# Shaping a minibinder for a Legionella Notch-like protein

The target is the neurogenic locus notch like protein of Legionella israelensis.

Target sequence: MKNQSRFLFILLSVFFITIAHSKEPVVCDSKYVLCNAAPCQAIPGMKDRALCTCSIWEGKNIGYSACEQRNPQTAPYQQTKLLSTFSFGGMHYKYIHCKAGTPWTNCLDQECFIDKNDPRRAHCNCKIEEGTAYVTFAGMCDINACDKSMWSGAKADDNLKFMNLLSKDMAYETPPMRACLNKHNENNEAKHD

Starting binder: MRRNRKKTPEEKPLEKILEKMAEDLESILDYLDEHMDPNDPFVKKLKFEINKAIMKIFMIIYD

Predicted complex (target, then binder):
């Protein structure tokens, strides 16, 4: 005769750590400006803004703006406006991880204007960031590049989040992002991939 | 505490160990690129997870 064990009610103390987050990123399939590998110049008279010249791509991209905002838009003076977002387009180089303490530029969700003479490029007004670590694809894998210019890039945690979400959306049909390492000959990085 | 945390001298040996771990993980990526089918879904996901781990290591060291 089998005695039926009672199901023990395990009181699960679910500890909810509520982190306030005002919005979630959105993956779209559109044109976008990829701005994570450019030297940028501070805009005179604007202490926290820099001008970055970046490349235009098409395909899956991620940022916080809605997808209808990602399409090219007419702007005054015969300009065409396009948003800067994150994607894997143009990632032919390994990334550099730069410590906090040098200024850099964050172009995420910023407005860019397509160059009238080169339709593959756009000029972006980006936020100058200080006090945070970041990743950039600039500098040709020179780990000393972090001090040589004010680079466009991304916060490392944003880059990791976007890499994760975008790669899953693309069923991992993306090139992997490779890190620059201190002990490699960084001058030949582009030939290795 | 996590951003711009002041580091102690005992963390230098730990960071060196972590950098070595990142280098070893990069070697696995090189092996996958050389010896495995790049179109295999298992290989694609494994490479992604390894790259994610490397990036987390560098966030620990530099953030």
């Amino acid at each position: 005769m089998k005695n039926q064990s009672r199901f023990l009610f395990i009181l699960l103390s679910v500890f909810f750590i509520t982190i306030a987050h005002s919005k979630e990123p959105v993956v779209c399939d559109s044109k976008y400006v990829l701005c994570n590998a450019a030297p940028c110049q501070a805009i005179p008279g604007m202490k926290d803004r820099a001008l970055c010249t970046c490349s235009i791509w098409e395909g899956k991209n991620i940022g916080y703006s809605a997808c209808e905002q990602r399409n090219p838009q007419t702007a005054p003076y015969q300009q065409t406006k396009l948003l800067s977002t994150f994607s894997f387009g143009g990632m032919h180089y390994k990334y550099i991880h730069c410590k906090a303490g040098t200024p850099w530029t964050n172009c995420l969700d910023q407005e860019c204007f397509i160059d009238k003479n080169d339709p593959r490029r756009a000029h972006c007004n980006c936020k100058i960031e200080e006090g945070t670590a970041y990743v950039t694809f600039a500098g040709m894998c020179d780990i000393n590049a972090c001090d040589k210019s004010m680079w466009s890039g991304a916060k490392a945690d944003d880059n990791l989040k976007f890499m994760n979400l975008l790669s899953k959306d693309m069923a991992y049909e993306t090139p992997p992002m490779r890190a620059c390492l201190n002990k490699h000959n960084e001058n030949n990085e582009a030939k290795h991939d | 505490m996590r951003r711009n945390r002041k580091k102690t001298p005992e963390e230098k040996p730990l960071e060196k160990i972590l950098e070595k771990m990142a280098e070893d993980l990069e070697s696995i990526l090189d092996y996958l690129d050389e010896h495995m089918d790049p179109n295999d879904p298992f290989v694609k996901k494994l490479k992604f997870e390894i790259n994610k781990a490397i990036m987390k290591i560098f966030m620990i060291i530099y953030d």

Nothing here is measured at the bench: every structure and every effect on binding is a model's prediction.

## The binder's helices

What happens when the starting binder takes two aromatic swaps in helix 2, p.Lys45Phe and p.Tyr62Trp?

Result: Predicted affinity decreases, so the starting design remains the incumbent, the best so far. Its Lys45 rests against target Tyr172, and its Tyr62 against target His97 and Lys99. The candidate cannot be placed reliably on the target, so there are no new contacts to tell us which swap is responsible.

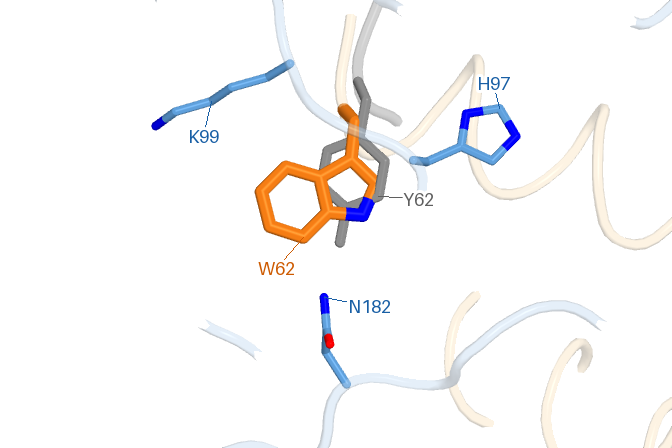
The p.Tyr62Trp swap beside target His97, Lys99 and Asn182, with the old side chain gray, the new one orange and target residues blue. The close-ups each come from a single predicted structure, whose polar contacts are dashed; the text follows the consensus of the predictions, so the two can differ.

What about the chemically conservative pair p.Lys45Arg and p.Met55Leu, on the same helix?

Result: Predicted affinity increases, and this candidate becomes the incumbent. Arg45 lies against target Tyr172 as lysine does. Leu55 keeps methionine's contacts with target Tyr95, Asn159 and Leu160 but lets go of Met163. The less flexible leucine may suit this largely hydrophobic patch, though the pair does not separate the two effects.

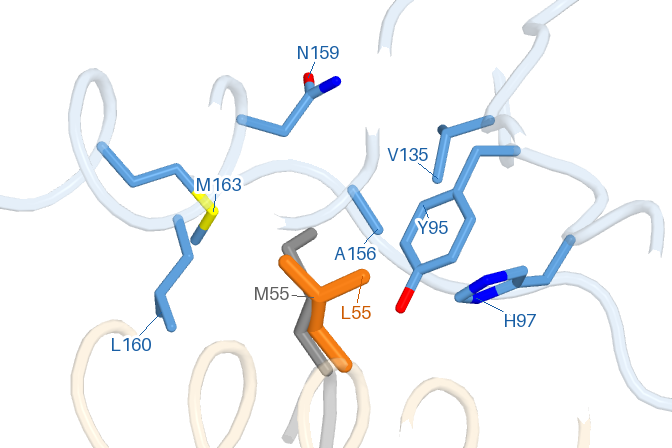
The p.Met55Leu swap among target Tyr95, Asn159, Leu160 and Met163.

Suppose each helix becomes more polar, through p.Leu29Gln in helix 1 and p.Phe58His in helix 2. What follows?

Result: Predicted affinity is about the same, and neither swap is kept. Gln29 takes over leucine's packing against target Arg178. His58 still meets target His97 but lacks phenylalanine's contacts with Ala179 and Leu181. The contacts do not explain why that loss has no net cost.

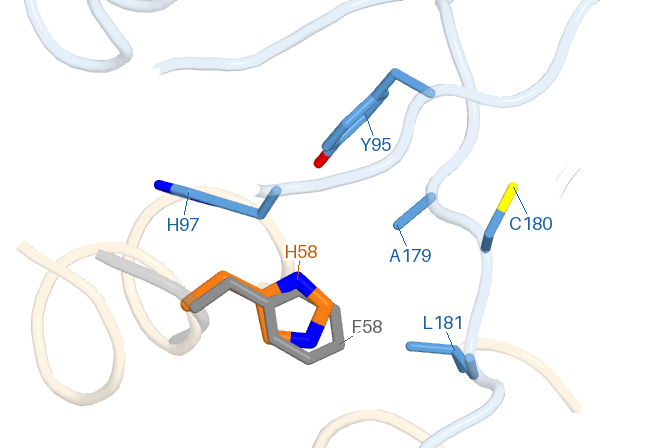
The p.Phe58His swap with target Tyr95, His97, Ala179 and Leu181.

How does the binder respond to p.Glu26Phe in helix 1 together with p.Met59Ile in helix 2?

Result: There is a large decrease in predicted affinity, and the incumbent stays. Its Glu26 forms a salt bridge with target Arg178 and leans on Leu181, while its Met59 lies on target Ala156 and Asp157. The candidate's modelled complex is too uncertain to read. Phenylalanine cannot form a salt bridge, and isoleucine branches close to the helical backbone, so either could contribute.

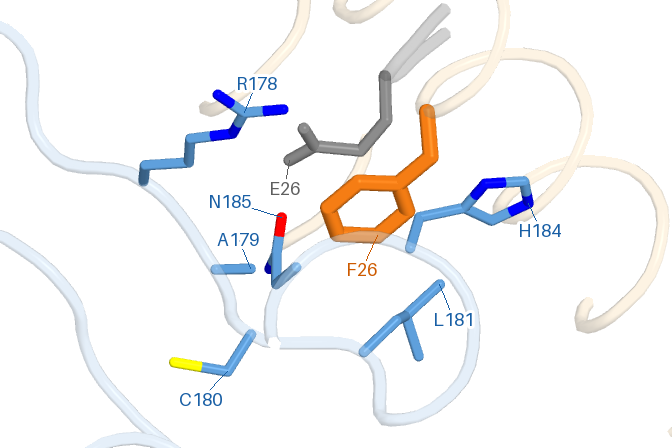
The p.Glu26Phe swap near target Arg178, Ala179 and Leu181.

What if rings replace two charged residues, with p.Lys44His in helix 2 and p.Asp63Tyr at the binder's C-terminus?

Result: Predicted affinity decreases sharply, and both swaps are dropped. In the incumbent, Lys44 pairs with the negative charge of target Glu173, and Asp63 hydrogen-bonds to target His97. Disturbing these polar links is a possible cause, but the candidate yields no dependable structure to check.

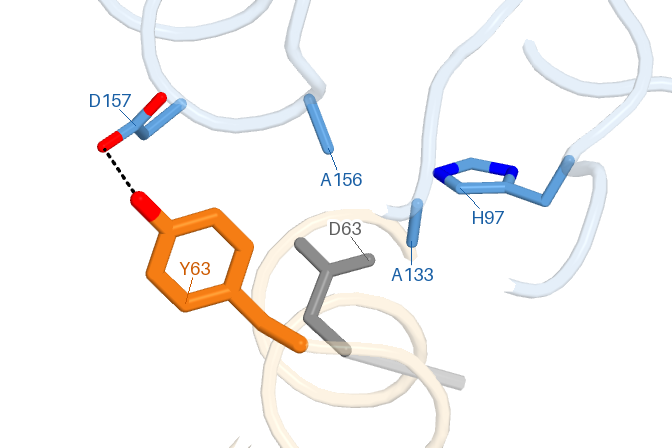
The p.Asp63Tyr swap with target His97, Ala133, Ala156 and Asp157.

## Around the target's Leu181 and Leu160

Where does a candidate with p.Glu23Ile in helix 1 and p.Phe58Leu in helix 2 land?

Result: Its predicted affinity increases, and both swaps enter the incumbent. Glu23 only grazes target Leu181, and Ile23 does little more, brushing Leu181 and Asn182. Leu58 retains target His97 and Leu181 while exchanging Ala179 for Tyr95. Leucine may fit better between these side chains, but a contribution from Ile23 cannot be excluded.

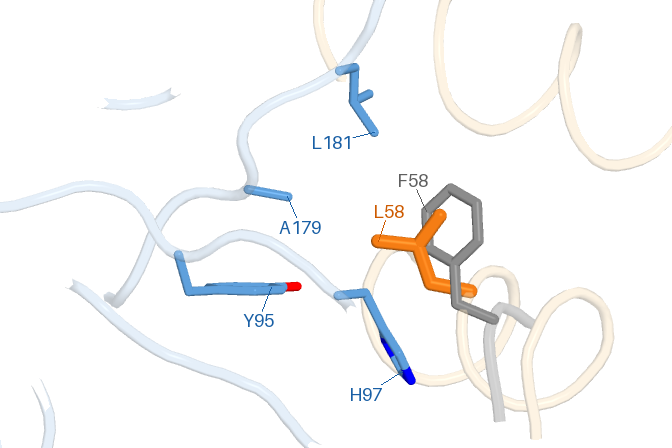
The p.Phe58Leu swap among target Tyr95, His97, Ala179 and Leu181.

What comes of shrinking one helix 2 side chain and enlarging another, with p.Lys56Val and p.Met59Tyr?

Result: A steep decrease in predicted affinity leaves the incumbent in place. Lys56 packs against target Leu160, which the shorter Val56 hardly reaches. Tyr59 keeps methionine's contacts with target Ala156, Asp157 and Leu160 but loses His97.

Elsewhere, binder Leu55 gains target Met163, but binder Asp30 loses its salt bridge to target Lys183, and binder Lys44 and Lys52 part from target Tyr172 and Leu160, respectively. Such scattered changes suggest that the binder sits differently.

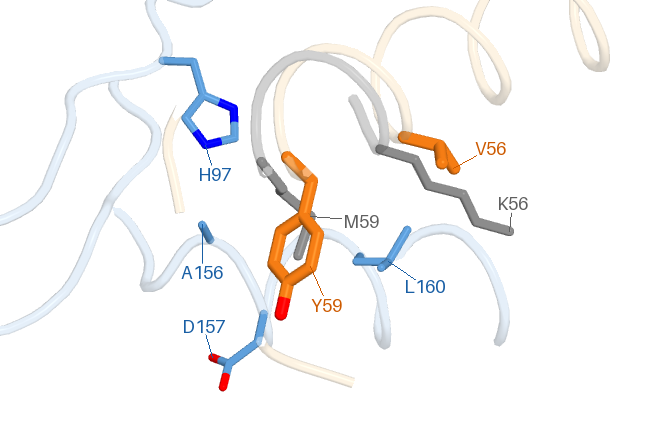
The p.Met59Tyr and p.Lys56Val swaps with target His97, Ala156, Asp157 and Leu160.

What does p.Ala22Val, in helix 1, do on its own?

Result: Predicted affinity decreases, so alanine stays. Ala22 makes only glancing contact with target Leu181, whereas Val22 packs against it. The added contact does not explain the outcome. Valine's lower preference for helices, or its bulk, may outweigh the extra packing.

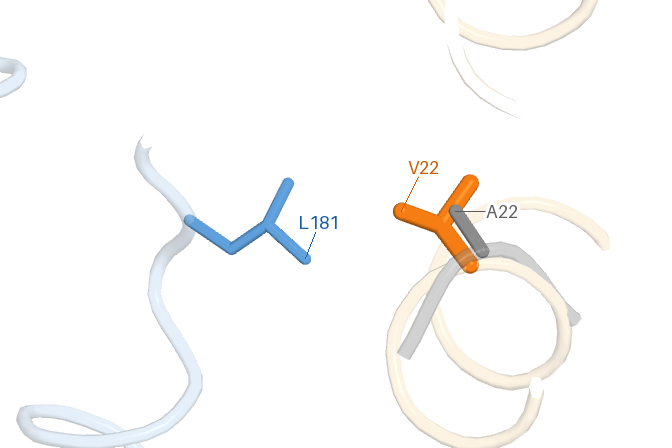
The p.Ala22Val swap next to target Leu181.

## Near the target's His97 and Arg178

How much does it matter if p.Asp63Glu lengthens the binder's terminal side chain by one carbon?

Result: Predicted affinity holds roughly steady, and aspartate is retained. Both acids hydrogen-bond to target His97, and glutamate also reaches Ala133. Meanwhile, the salt bridge from binder Asp30 to target Lys183 disappears. The gain and loss may cancel, or both may be minor.

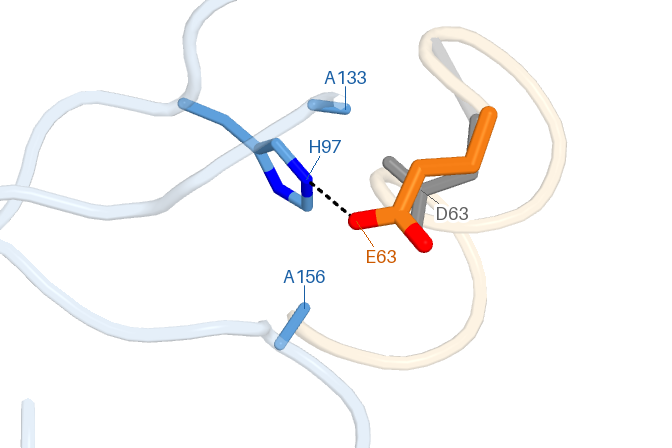
The p.Asp63Glu swap beside target His97, Ala133 and Ala156.

And if p.Ala22Val is combined with another helix 1 swap, p.Asp33Gln?

Result: Predicted affinity decreases greatly, and the candidate is set aside. Val22 again packs against target Leu181. Asp33 forms a salt bridge with target Arg178, but neutral Gln33 finds no lasting partner, and binder Asp30 loses its bridge to target Lys183. Since valine alone costs less, the additional decrease probably reflects the missing charge at position 33.

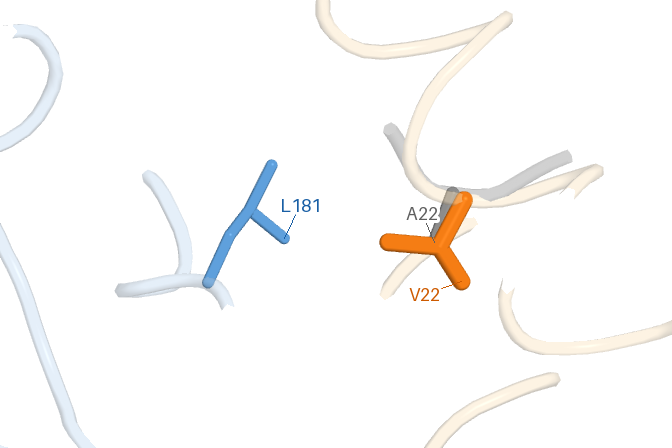
The p.Ala22Val swap of this candidate, shown with target Leu181.

What is the effect of removing an acid from helix 1 and adding one to helix 2, through p.Glu19Gln and p.Leu58Glu?

Result: The pair decreases predicted affinity and is not carried forward. Position 19 has no consistent contact with the target in either form. Glu58 hydrogen-bonds to target Tyr95 and touches His97 but gives up leucine's packing with Leu181, and binder Met59 loses target Leu160. A hydrogen bond may be too little compensation for placing a charge in a partly hydrophobic site.

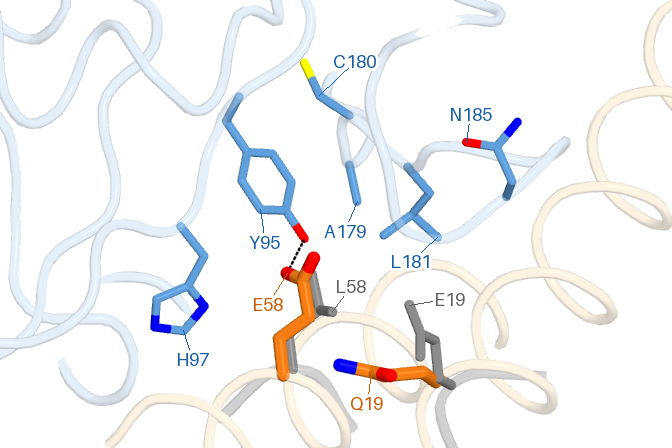
The p.Leu58Glu and p.Glu19Gln swaps, with target Tyr95, His97 and Leu181.

## Beside the target's Tyr172

What should we expect from p.Lys20Arg in helix 1 and p.Arg45Ile in helix 2?

Result: Predicted affinity is essentially unchanged, as is the incumbent. Neither residue at position 20 engages the target steadily. Ile45 packs against target Tyr172 as arginine does, which suggests that this contact needs no positive charge. Binder Met59 loses target Leu160 without an evident penalty.

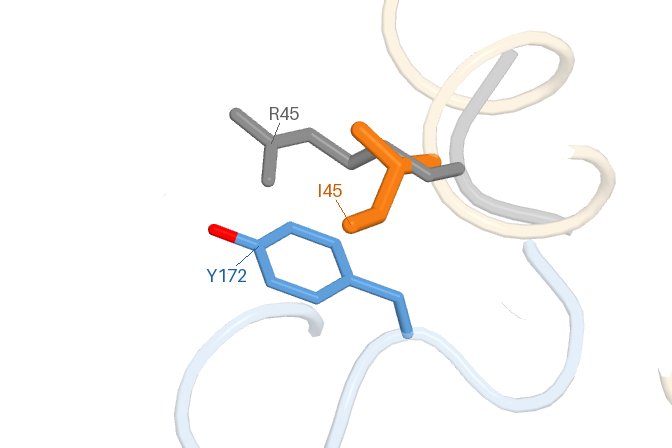
The p.Arg45Ile swap next to target Tyr172.

How do two new rings on helix 2, p.Lys44Tyr and p.Leu55His, compare with the incumbent?

Result: They leave predicted affinity about level and are not adopted. Tyr44 gives up lysine's salt bridge with target Glu173, keeps Tyr172, packs against Ala171 and Pro176, and hydrogen-bonds to the Ala171 backbone. His55 keeps leucine's contacts with target Tyr95 and Leu160, adding Ala156 and a hydrogen bond to Asn159.

Target Tyr172 gains binder Pro41 but loses binder Arg45 and Phe48, and binder Asn51 leaves target Pro176. One set of interactions seems to replace another of similar worth.

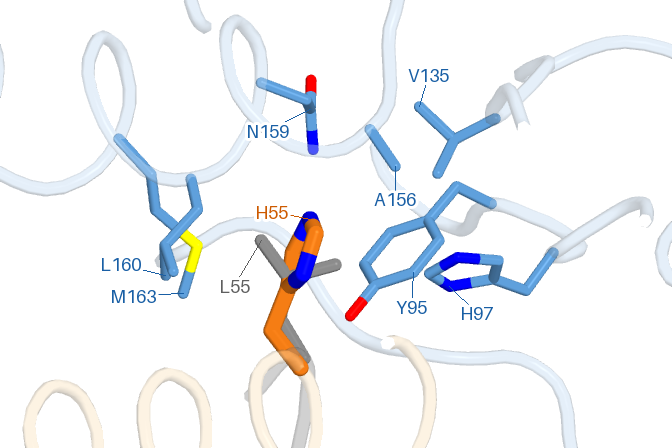
The p.Leu55His swap among target Tyr95, Ala156, Asn159 and Leu160.

## Along the target loop from Tyr172 to Lys183

What changes when p.Glu26Asp shortens a helix 1 acid by one carbon?

Result: Predicted affinity increases, giving a new incumbent. Glu26 forms a salt bridge with target Arg178 and packs against Leu181 and Lys183. Asp26 preserves that bridge and the Leu181 contact, while adding a backbone hydrogen bond to Arg178 and a salt bridge with Lys183. This lone swap earns the credit, probably because the shorter side chain holds its charge where both basic residues can reach it.

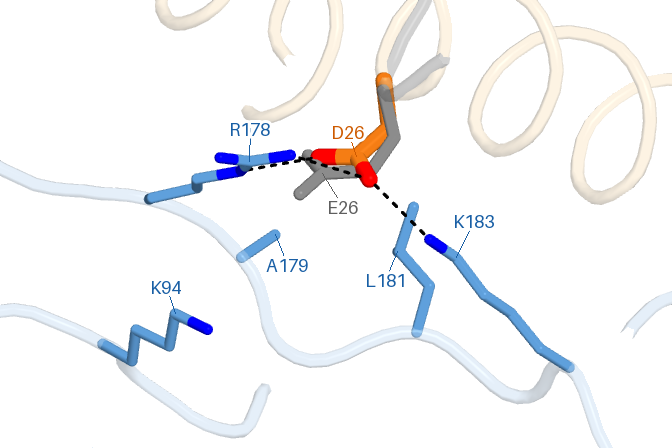
The p.Glu26Asp swap with target Arg178, Leu181 and Lys183.

What if that position changes again, with p.Asp26His, alongside p.Lys56Arg in helix 2?

Result: This candidate shows a decrease in predicted affinity, so Asp26 and Lys56 remain. His26 hydrogen-bonds to target Arg178 and the Ala179 backbone and still touches Leu181, but aspartate's salt bridges are gone. Arg56 meets target Leu160 just as lysine does. Binder Ile23 also loses target Leu181, and binder Phe48 loses target Asn164. The missing negative charge is the likeliest cause, although it is not tested alone.

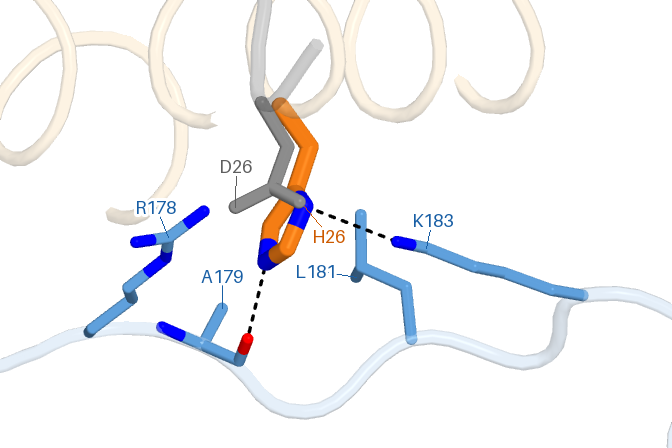
The p.Asp26His swap near target Arg178, Ala179, Leu181 and Lys183.

What happens with p.Met1Leu at the binder's N-terminus and p.Arg45Lys, which restores a starting residue in helix 2?

Result: Predicted affinity scarcely moves, and the incumbent stands. Position 1 has no stable target contact either way, and Lys45 packs against target Tyr172 as Arg45 does. This hints that p.Met55Leu supplies the earlier gain it shares with p.Lys45Arg.

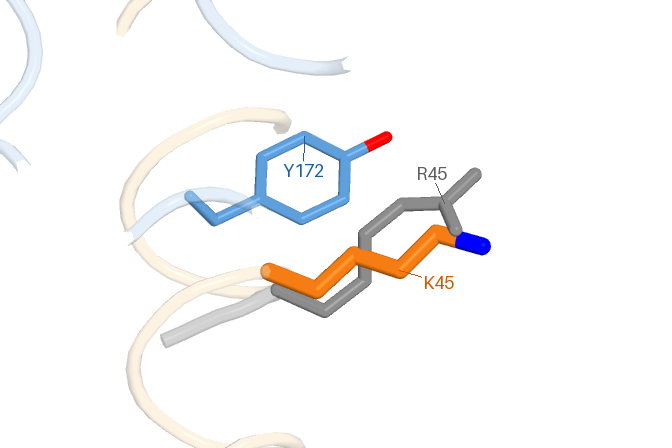
The p.Arg45Lys swap beside target Tyr172.

## The whole interface

The best design overall carries p.Glu23Ile, p.Glu26Asp, p.Lys45Arg, p.Met55Leu and p.Phe58Leu. Its predicted affinity is far higher than that of the starting binder, and its interface is modelled with confidence.

Final binder: MRRNRKKTPEEKPLEKILEKMAIDLDSILDYLDEHMDPNDPFVKRLKFEINKAILKILMIIYD

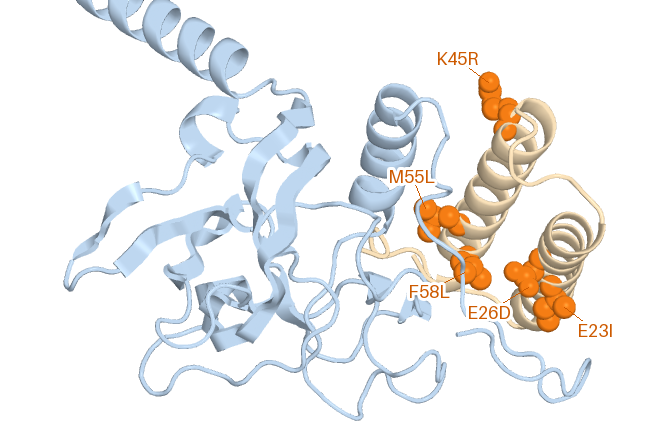
The whole final complex, with the target pale blue, the binder pale orange and side chains that differ from the start as orange spheres.

What, then, does this target want? On binder helix 1, the predictions favor acids at positions 26, 30 and 33, gathered around target Arg178. The evidence is clearest at 26, where aspartate outperforms glutamate and also pairs with target Lys183, and at 33, where a neutral amide appears costly. Next to target Leu181, they favor alanine over valine at 22 and accommodate isoleucine at 23.

On helix 2, they favor moderately sized hydrophobic side chains: Leu55 against target Tyr95 and Leu160, Leu58 against target Tyr95, His97 and Leu181, and Met59 against target Ala156 and Asp157. These preferences rest on paired swaps, and histidine at 55 or 58 is tolerated in the pairs tried. Binder Phe48 and Lys52 lie along the target helix around Met163 and Asn164, but are never varied. Position 45 accepts lysine, arginine or isoleucine, and position 63 accepts either acid.

The predictions argue against removing the acid at 26 or 33, or adding one at 58. They also counsel caution with Phe45, Trp62, His44, Tyr63, Val56 and either isoleucine or tyrosine at 59, each seen only in a pair that decreases predicted affinity. Overall, they favor a binder that offers short acids to the target's basic loop and well-fitted aliphatic side chains to the hydrophobic surface beside it.